The target is a tetratricopeptide repeat protein from the Demerecviridae, a family of bacteriophages, and the sequence used here may be just one domain of it. The binder is a 126-residue nanobody, numbered straight along its chain rather than by an antibody scheme. Every structure and outcome below is a computer prediction, and none is measured in an experiment.

Target sequence: MKASNLVALANIIETNASDYAVISITDNAIDGLTVVLERVDSGHVLTVQGDTLSELEQAIINGVQPF

Starting nanobody: EVQLVESGGGLVQAGDSLRLSCTASGRTSNIAGMAWFRQAPGKEREFVSVILLNDGRTDYADSVRGRFSISADSAKNTVYLQMNSLKPEDTAVYYCAVSETYSVRRTRRENLYSHWGQGTQVTVSS

Structure prediction before any mutation:
């Protein structure tokens, strides 16, 4: 994973999920990018996957919405 | 953590309808999507349908599109698969599966799903 992609990912997370802490970032050929986030106040775990940063951004936006 | 209980399978004739149910219990707050897969004898398990619980978006395998309909009842933590116009080719064990990972394009892949039911048999005779 290139450092510029990591910076872009950090900006995506701050924009869309600022109340979540980053637990892990995994980049592999099988699953693409997987990010595990934990909401700092509740401990609620959000796991997102994308093959591109755009897909990850959309997955984060969808995952932080109330259900 | 998450337990899945499937029901609704049975023996029916071609052209009949059948409705499968799957109820999730336990730690359900992290569920991103619920799906159905199926496995016919001697074949690999294949994707049937998925519903994403946050926005209700659905997807279907081409072989069932237009005949099967997936829906969810969030109050009961239950997903349904309405199967219409059944064919002998639909004969399989149907598995309910839960994903705790939000994904835009990989919802048909088995490895996205962390918890699986034990399966319910659907048999369609000609």

The site on the target combines a strand running from His44 to Gln49, a helix carrying Glu55, Gln58, Ala59, Asn62 and Gly63, and loops bearing Ile30, Asp31 and Asp51. The starting nanobody meets it mainly through CDR3, while CDR2 reaches the helix. All mutations are in the nanobody. Each variant is built on and compared with the template, meaning the best design so far.

Q: What does Asn30→Tyr/Tyr102→Leu/Arg109→Phe do to the starting design?

A: The predicted effect is strongly negative. In the template, CDR3's Tyr102 rests against target Leu46 and Gly63 and forms backbone hydrogen bonds with Thr47 and Gln49. The binder's Asn30 only grazes target His44 and Val45, and Arg109 grazes target Ile30. The variant has no reliable placement, and the three mutations cannot be judged separately.

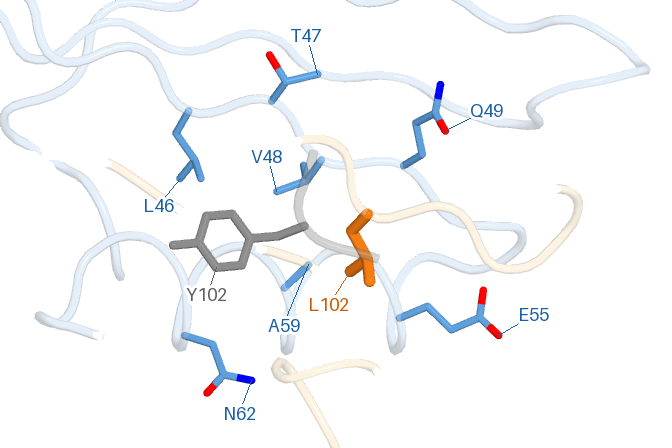
Tyr102→Leu near target Leu46, Thr47 and Gln49, with the old side chain gray, the new one orange and target residues blue. Each close-up shows one of several predicted models, with close polar atoms joined by dashes; only those that persist from model to model count as bonds in the text.

Q: How does Ser29→Val/Thr101→Ile/Asn111→Leu fare?

A: It is far inferior by the score. In CDR3, Thr101 lies across target Thr47, Val48 and Gln49, and Asn111 hydrogen-bonds to target Asp31. Ser29 in CDR1 just brushes target His44. All three polar side chains become hydrocarbons, which cannot hydrogen-bond, and the model finds no dependable complex. Which change matters most is unclear.

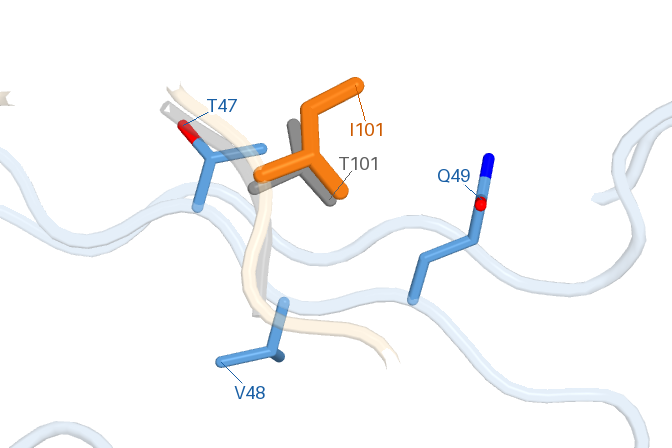
Thr101→Ile beside target Thr47, Val48 and Gln49.

Q: What happens with Asn30→Tyr/Arg105→His?

A: Predicted affinity decreases sharply. Arg105 in CDR3 leans on target Glu55 and forms a salt bridge with it. Histidine is shorter and mostly uncharged, so it may suit this acidic spot poorly. The bulky tyrosine in CDR1 could also contribute, and the variant yields no trustworthy structure to settle the matter.

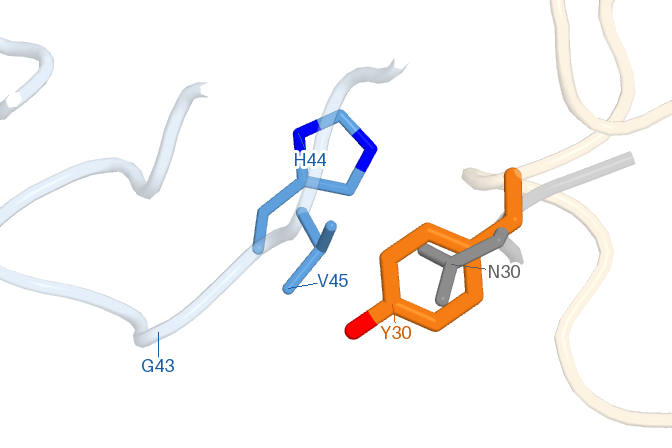
Asn30→Tyr near target Gly43, His44 and Val45.

Q: What about Asn30→Ser alone?

A: The calculation disfavors it. The binder's Asn30 makes light contact with target His44 and Val45, whereas the shorter serine has no persistent contact at all. Even this edge of the interface may therefore add something, although the loop's shape could matter too.

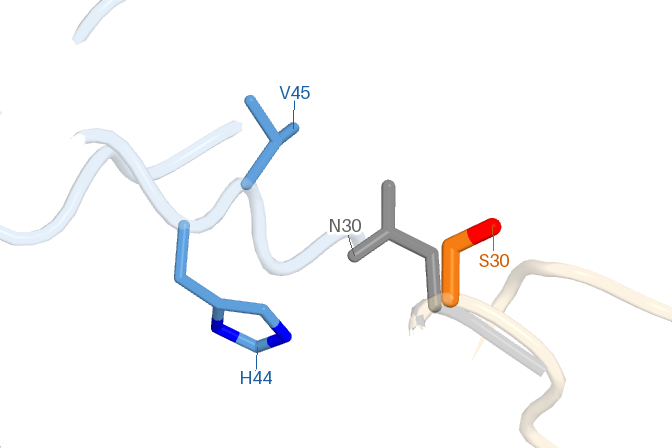
Asn30→Ser beside target His44 and Val45.

Q: How does Tyr102→Phe compare with the template?

A: Predicted affinity is essentially unchanged, so the template stays. Phenylalanine keeps the backbone hydrogen bonds to target Thr47 and Gln49 and the packing against Leu46 and Gly63. It also reaches target Ala59 and Asn62, while binder Leu53 picks up target Phe67. The tyrosine hydroxyl appears dispensable, and the added contacts bring no clear gain.

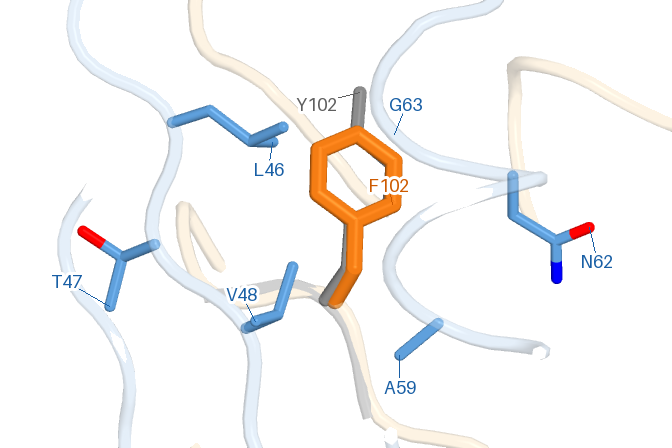
Tyr102→Phe among target Leu46, Thr47, Val48, Ala59, Asn62 and Gly63.

Q: And Tyr102→Leu on its own?

A: The variant is much less likely to bind, by the model. Tyrosine's ring spans target Leu46 on the strand and Gly63 on the helix, but with leucine no convincing complex forms. Hydrophobicity alone seems insufficient, perhaps because a shorter, branched side chain fits this space badly. This mutation could by itself account for the first variant's result.

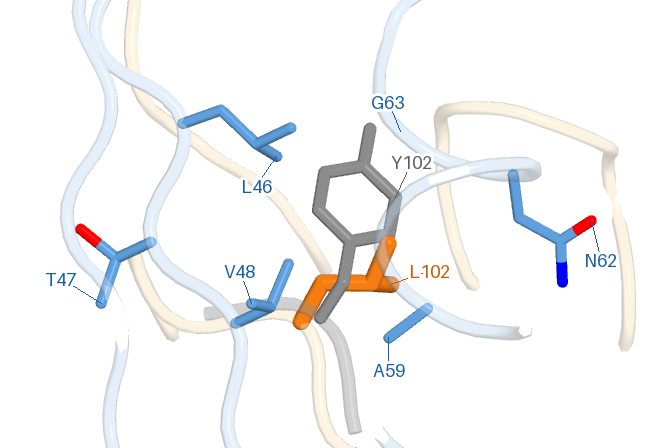
Tyr102→Leu among target Leu46, Thr47, Val48, Ala59, Asn62 and Gly63.

Q: What is the result of Ser103→His/Asn111→Tyr?

A: It is heavily disfavored by the calculation. Ser103 sits against target Gln49 and hydrogen-bonds to it, while Asn111 bonds to target Asp31. Putting rings in place of these compact CDR3 side chains may crowd their partners, but the binder's position becomes too uncertain to tell which is responsible.

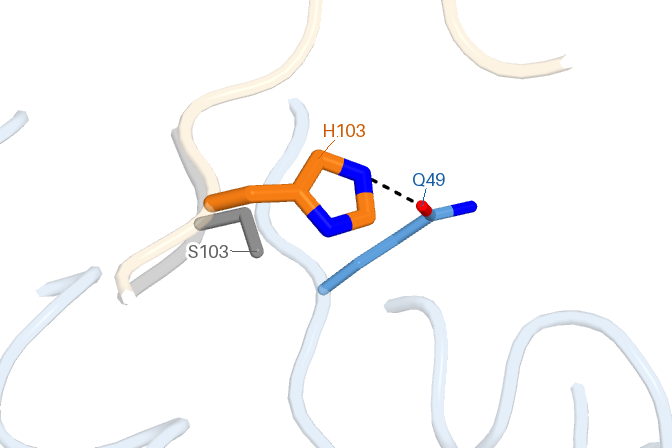
Ser103→His beside target Gln49.

Q: What does Arg105→Phe do?

A: Its predicted effect is large and negative. Arginine offers target Glu55 both a flexible stem to pack against and a positive tip. Phenylalanine is rigid and uncharged, and the model no longer places the binder with confidence. This part of the helix probably prefers a long, basic neighbor.

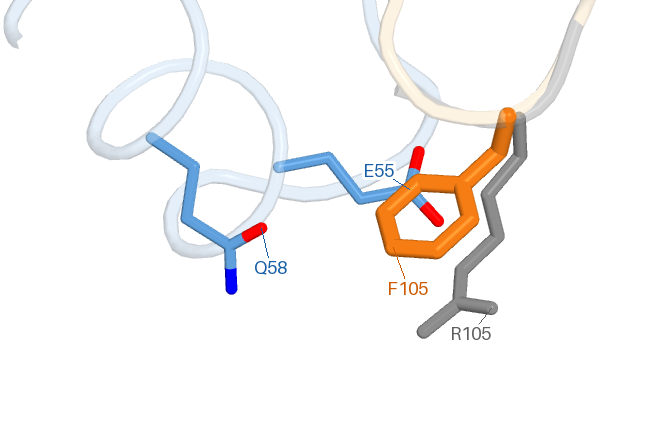
Arg105→Phe near target Glu55 and Gln58.

Q: How does the model treat Asn54→Ala/Val104→Ser?

A: Predicted affinity decreases greatly. Asn54 in CDR2 hydrogen-bonds to the backbone of target Asn62, and Val104 in CDR3 nestles against target Glu55, Gln58 and Ala59. The variant gives up a polar side chain and a nonpolar one that both hold the helix, and no reliable complex remains. Either loss could be the cause.

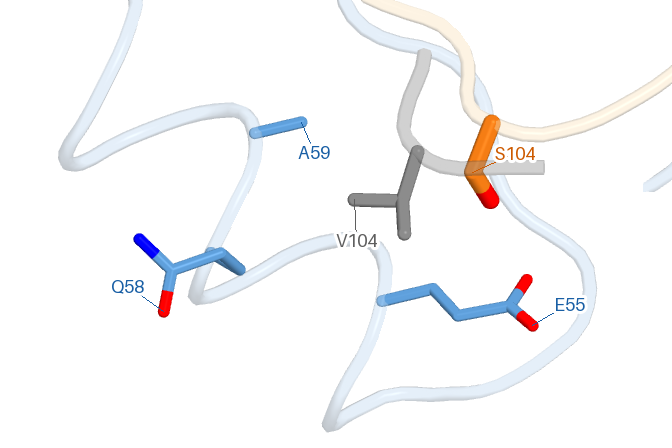
Val104→Ser beside target Glu55, Gln58 and Ala59.

Q: What comes of Leu52→Phe/Asp55→Asn?

A: The predicted effect is positive, and this variant becomes the template. Both positions are in CDR2. Residue 52 has no lasting target contact as leucine or phenylalanine, and residue 55 only skims target Asn62 before and after. These contacts do not explain the gain. Removing a negative charge near an acidic target may help, as may a change in how the loop is supported.

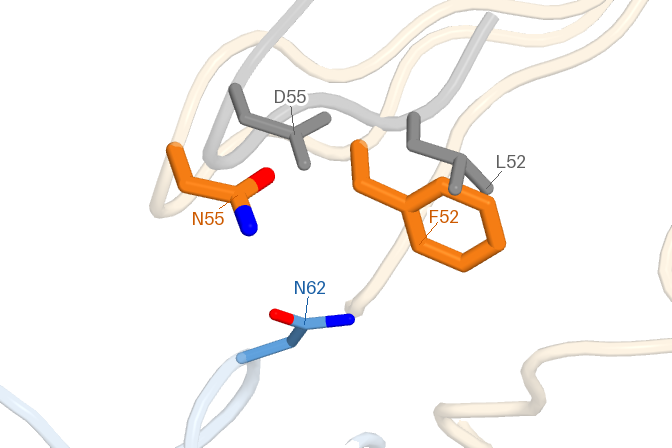
Leu52→Phe and Asp55→Asn, shown with target Asn62.

Q: How does Thr101→Val/Arg105→Lys/Arg109→Met perform?

A: It is superior by the score, and all three mutations are carried forward. Valine covers target Thr47, Val48 and Gln49 as threonine does. Lys105 still lies against target Glu55 but lacks the salt bridges that arginine makes with Asp51 and Glu55 in the previous template. Met109 loses the faint contact with target Ile30, and binder Asn111 loses its bond to target Asp31. The gain has no evident source in the contacts, but those polar links appear not to be essential.

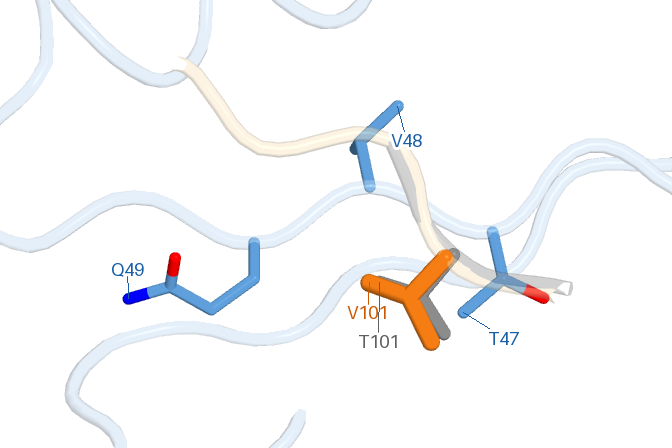
Thr101→Val beside target Thr47, Val48 and Gln49.

Q: What happens with Asn54→Asp/Val101→Asp/Ser103→His?

A: The model finds it far less likely to bind. In the template, Asn54 hydrogen-bonds to the backbone of target Asn62 and Val64, Val101 lies on the strand, and Ser103 bonds to target Gln49. The variant has no dependable placement. Two new negative charges may be costly at the interface, though the histidine could matter as much.

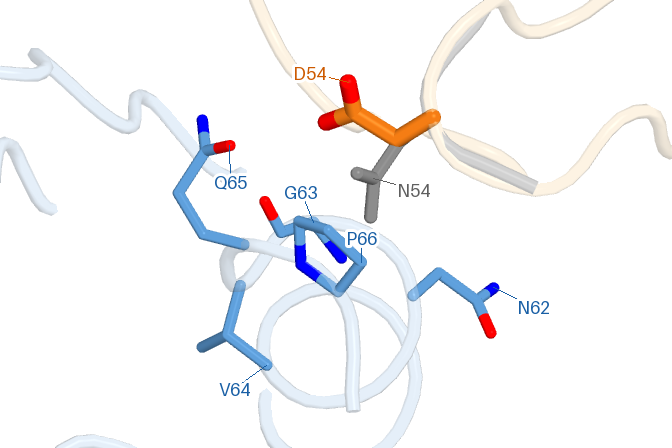
Asn54→Asp near target Asn62 through Pro66, with the variant overlaid on the earlier design's pose.

Q: Where does Asn55→Ser/Glu100→Tyr/Tyr102→Met land?

A: It is about level by the score, and the template is kept. Met102 preserves the backbone bonds to target Thr47 and Gln49 and the packing on Ala59, Asn62 and Gly63, trading Leu46 for Val48. Ser55 gains a hydrogen bond to the backbone of target Asn62, while Tyr100, like the glutamate, hardly reaches target Thr47.

Elsewhere, binder Asn30 engages target Val45, Asn54 exchanges its bond to target Asn62 for one to Gly63, and Val101 loses target Val48 and Gln49. Gains and losses may cancel. In this company at least, a long, flexible side chain can stand in for the ring at 102.

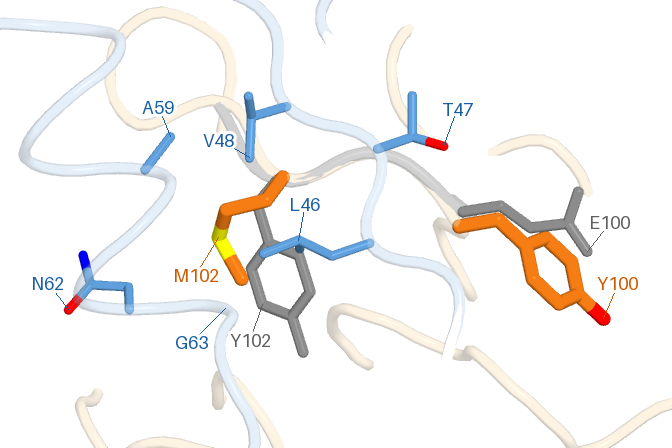
Tyr102→Met and Glu100→Tyr, shown with target Leu46, Thr47, Val48, Ala59, Asn62 and Gly63.

Q: What does Ser29→Arg/Arg106→Lys do?

A: Predicted affinity decreases. In CDR3, Lys106 retains arginine's salt bridge to target Asp51, its hydrogen bond to the backbone of Ile30 and its contact with Gln49, but stops packing against Asp31. Arg29 gains a bond to the backbone of target Ser42, and Lys105 gains a salt bridge with target Glu55. Arginine's broad, flat tip may fit better at 106, although the mutation at 29 could also be at fault.

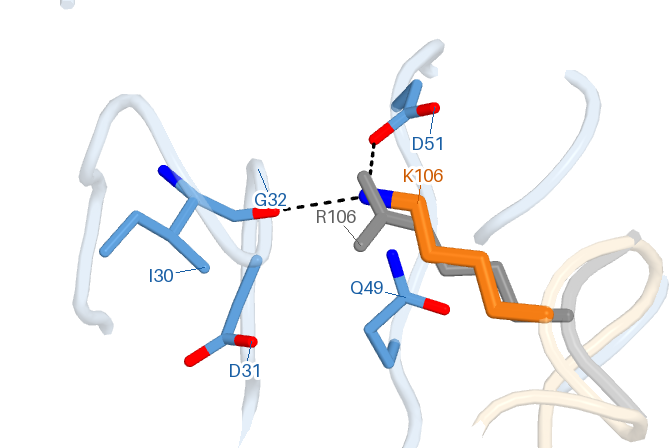
Arg106→Lys among target Ile30, Asp31, Gly32, Gln49 and Asp51.

Q: How does Asn30→Leu/Asn55→Ser/Tyr102→Thr fare?

A: The calculation strongly disfavors it. Thr102 keeps the backbone bonds to the target strand and touches Ala59, but loses Leu46, Asn62 and Gly63. Leu30 settles on target Val45, Ser55 settles on target Asn62, and Lys105 bridges to target Glu55. Binder Asn54 shifts its bond from target Asn62 to Gly63. The space left by the small threonine is a plausible cause, consistent with the leucine result at 102, but this variant does not isolate it.

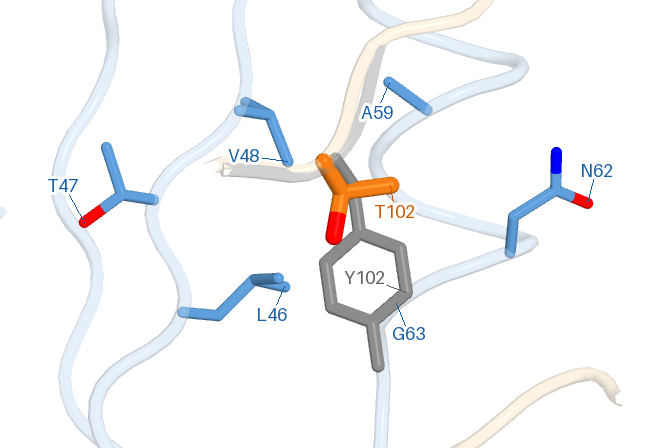
Tyr102→Thr among target Leu46, Thr47, Val48, Ala59, Asn62 and Gly63.

Q: What is the effect of Asn30→Gly/Asn54→Asp/Arg57→Lys?

A: The predicted effect is markedly negative. Binder Asn30 and Arg57 make only glancing contacts, with target Val45 and Asn62 respectively, whereas Asn54 bonds to the target backbone. No credible complex emerges for the variant. Aspartate cannot donate hydrogen bonds to backbone carbonyls as asparagine can, which makes position 54 a suspect, though it never changes alone.

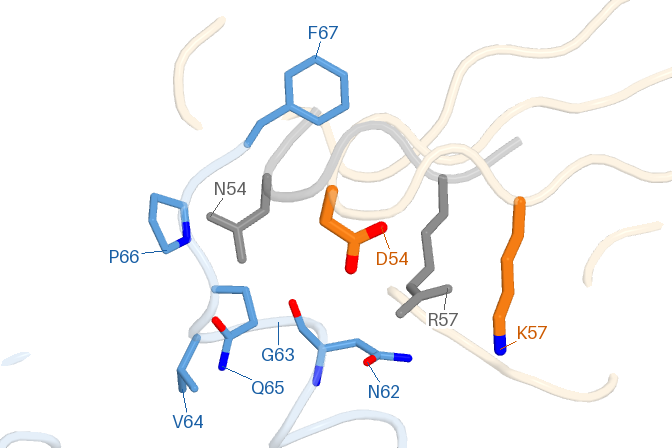
Asn54→Asp and Arg57→Lys near target Asn62 through Phe67.

Q: What about Val101→Thr?

A: This variant is more likely to bind, by the model, and becomes the template. The restored threonine touches the same target residues, Thr47, Val48 and Gln49. The changes lie elsewhere: binder Asn54 gains hydrogen bonds to the backbone of target Gly63, Gln65 and Phe67, while Tyr102 loses target Ala59 and Asn62.

Threonine has valine's shape plus a hydroxyl, which may suit the partly polar strand and subtly reseat the binder. The result also suggests that the earlier gain with valine comes from Lys105, Met109 or both.

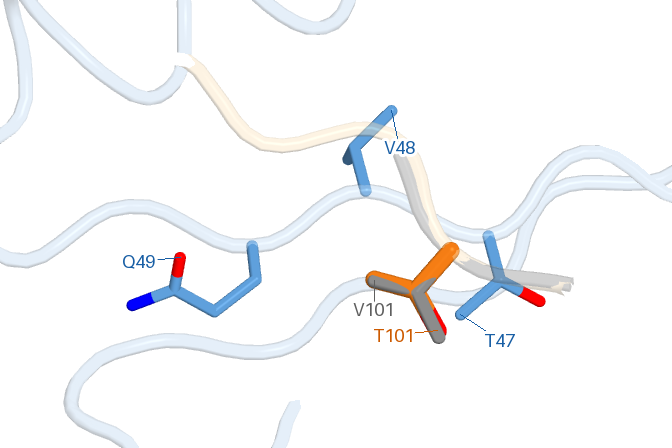
Val101→Thr beside target Thr47, Val48 and Gln49.

Q: What does Asn55→Asp do?

A: It is far inferior by the score. Asn55 lightly touches target Asn62 and Gln65, and aspartate keeps only the Asn62 contact. Its neighbors lose more: Asn54 gives up its backbone bond with target Phe67, and Arg57 comes away from target Asn62. The two side chains are similar in size, so the negative charge probably unsettles CDR2 against the target. Asn55 may thus explain much of the earlier gain alongside Phe52.

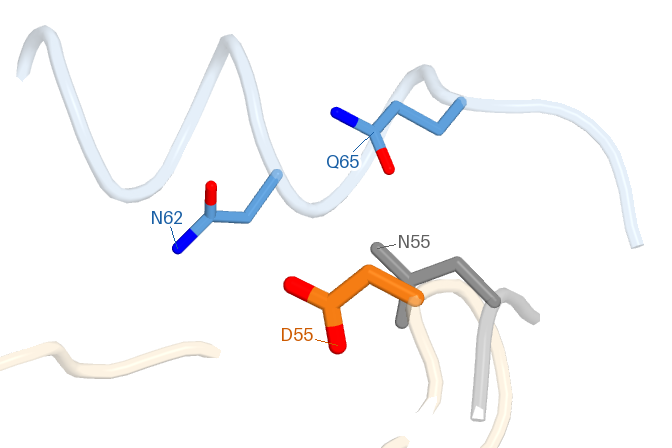
Asn55→Asp near target Asn62 and Gln65.

Q: And Asn55→Asp/Lys105→Arg?

A: Predicted affinity decreases steeply. Arg105 adds a salt bridge to the packing that lysine makes against target Glu55. With Asp55 in the binder, however, Asn54 again loses its backbone bond with target Phe67, and Arg57 again leaves target Asn62. The salt bridge does not make up for the aspartate, and arginine's own effect remains uncertain.

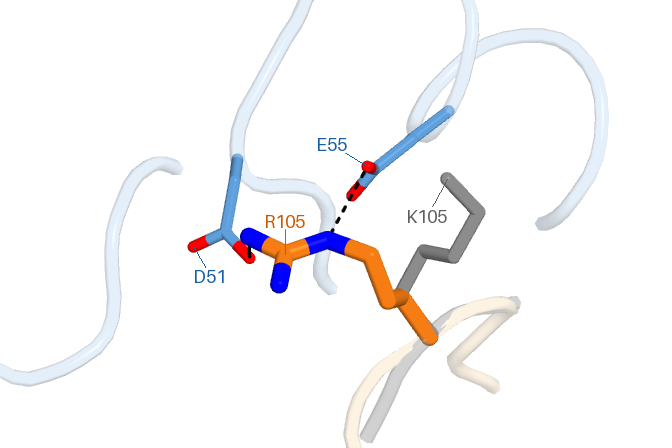
Lys105→Arg near target Asp51 and Glu55.

The best design overall is the template produced by Val101→Thr. It differs from the start by Leu52→Phe/Asp55→Asn/Arg105→Lys/Arg109→Met, is far superior to it by the score, and has a confidently predicted interface.

Final nanobody: EVQLVESGGGLVQAGDSLRLSCTASGRTSNIAGMAWFRQAPGKEREFVSVIFLNNGRTDYADSVRGRFSISADSAKNTVYLQMNSLKPEDTAVYYCAVSETYSVKRTRMENLYSHWGQGTQVTVSS

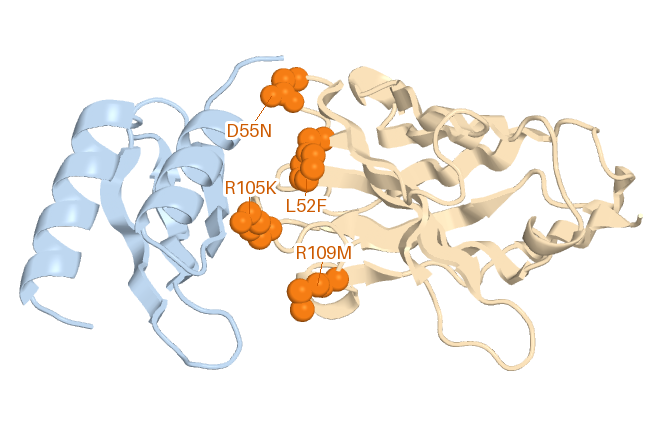
The whole final complex, with the target pale blue, the binder pale orange and side chains that differ from the start as orange spheres.

Q: What does this target want from a binder?

A: The predictions favor a CDR3 that pairs its backbone with target Thr47 and Gln49 through position 102. That position needs a side chain with enough reach to span strand and helix: tyrosine or phenylalanine, and possibly methionine. Threonine is preferred to valine at 101. Ser103 against target Gln49 and Val104 against Gln58 and Ala59 look worth keeping, though neither is tested alone. Long, basic side chains suit the acidic patch, with Lys105 at target Glu55 and Arg106 at Asp51 and Asp31.

In CDR2, the model favors Asn54 bonding to the target backbone between Asn62 and Phe67, with a neutral residue at 55. Binder Leu53 and framework Ser74 rest on target Phe67, and Arg57 rests on target Asn62.

The calculations argue against aspartate at binder position 55, leucine at 102, phenylalanine at 105 and serine at 30. From combined mutations only, they also caution against aspartate at 54, threonine at 102 and histidine at 103 or 105. An added salt bridge or contact does not by itself mean higher predicted affinity.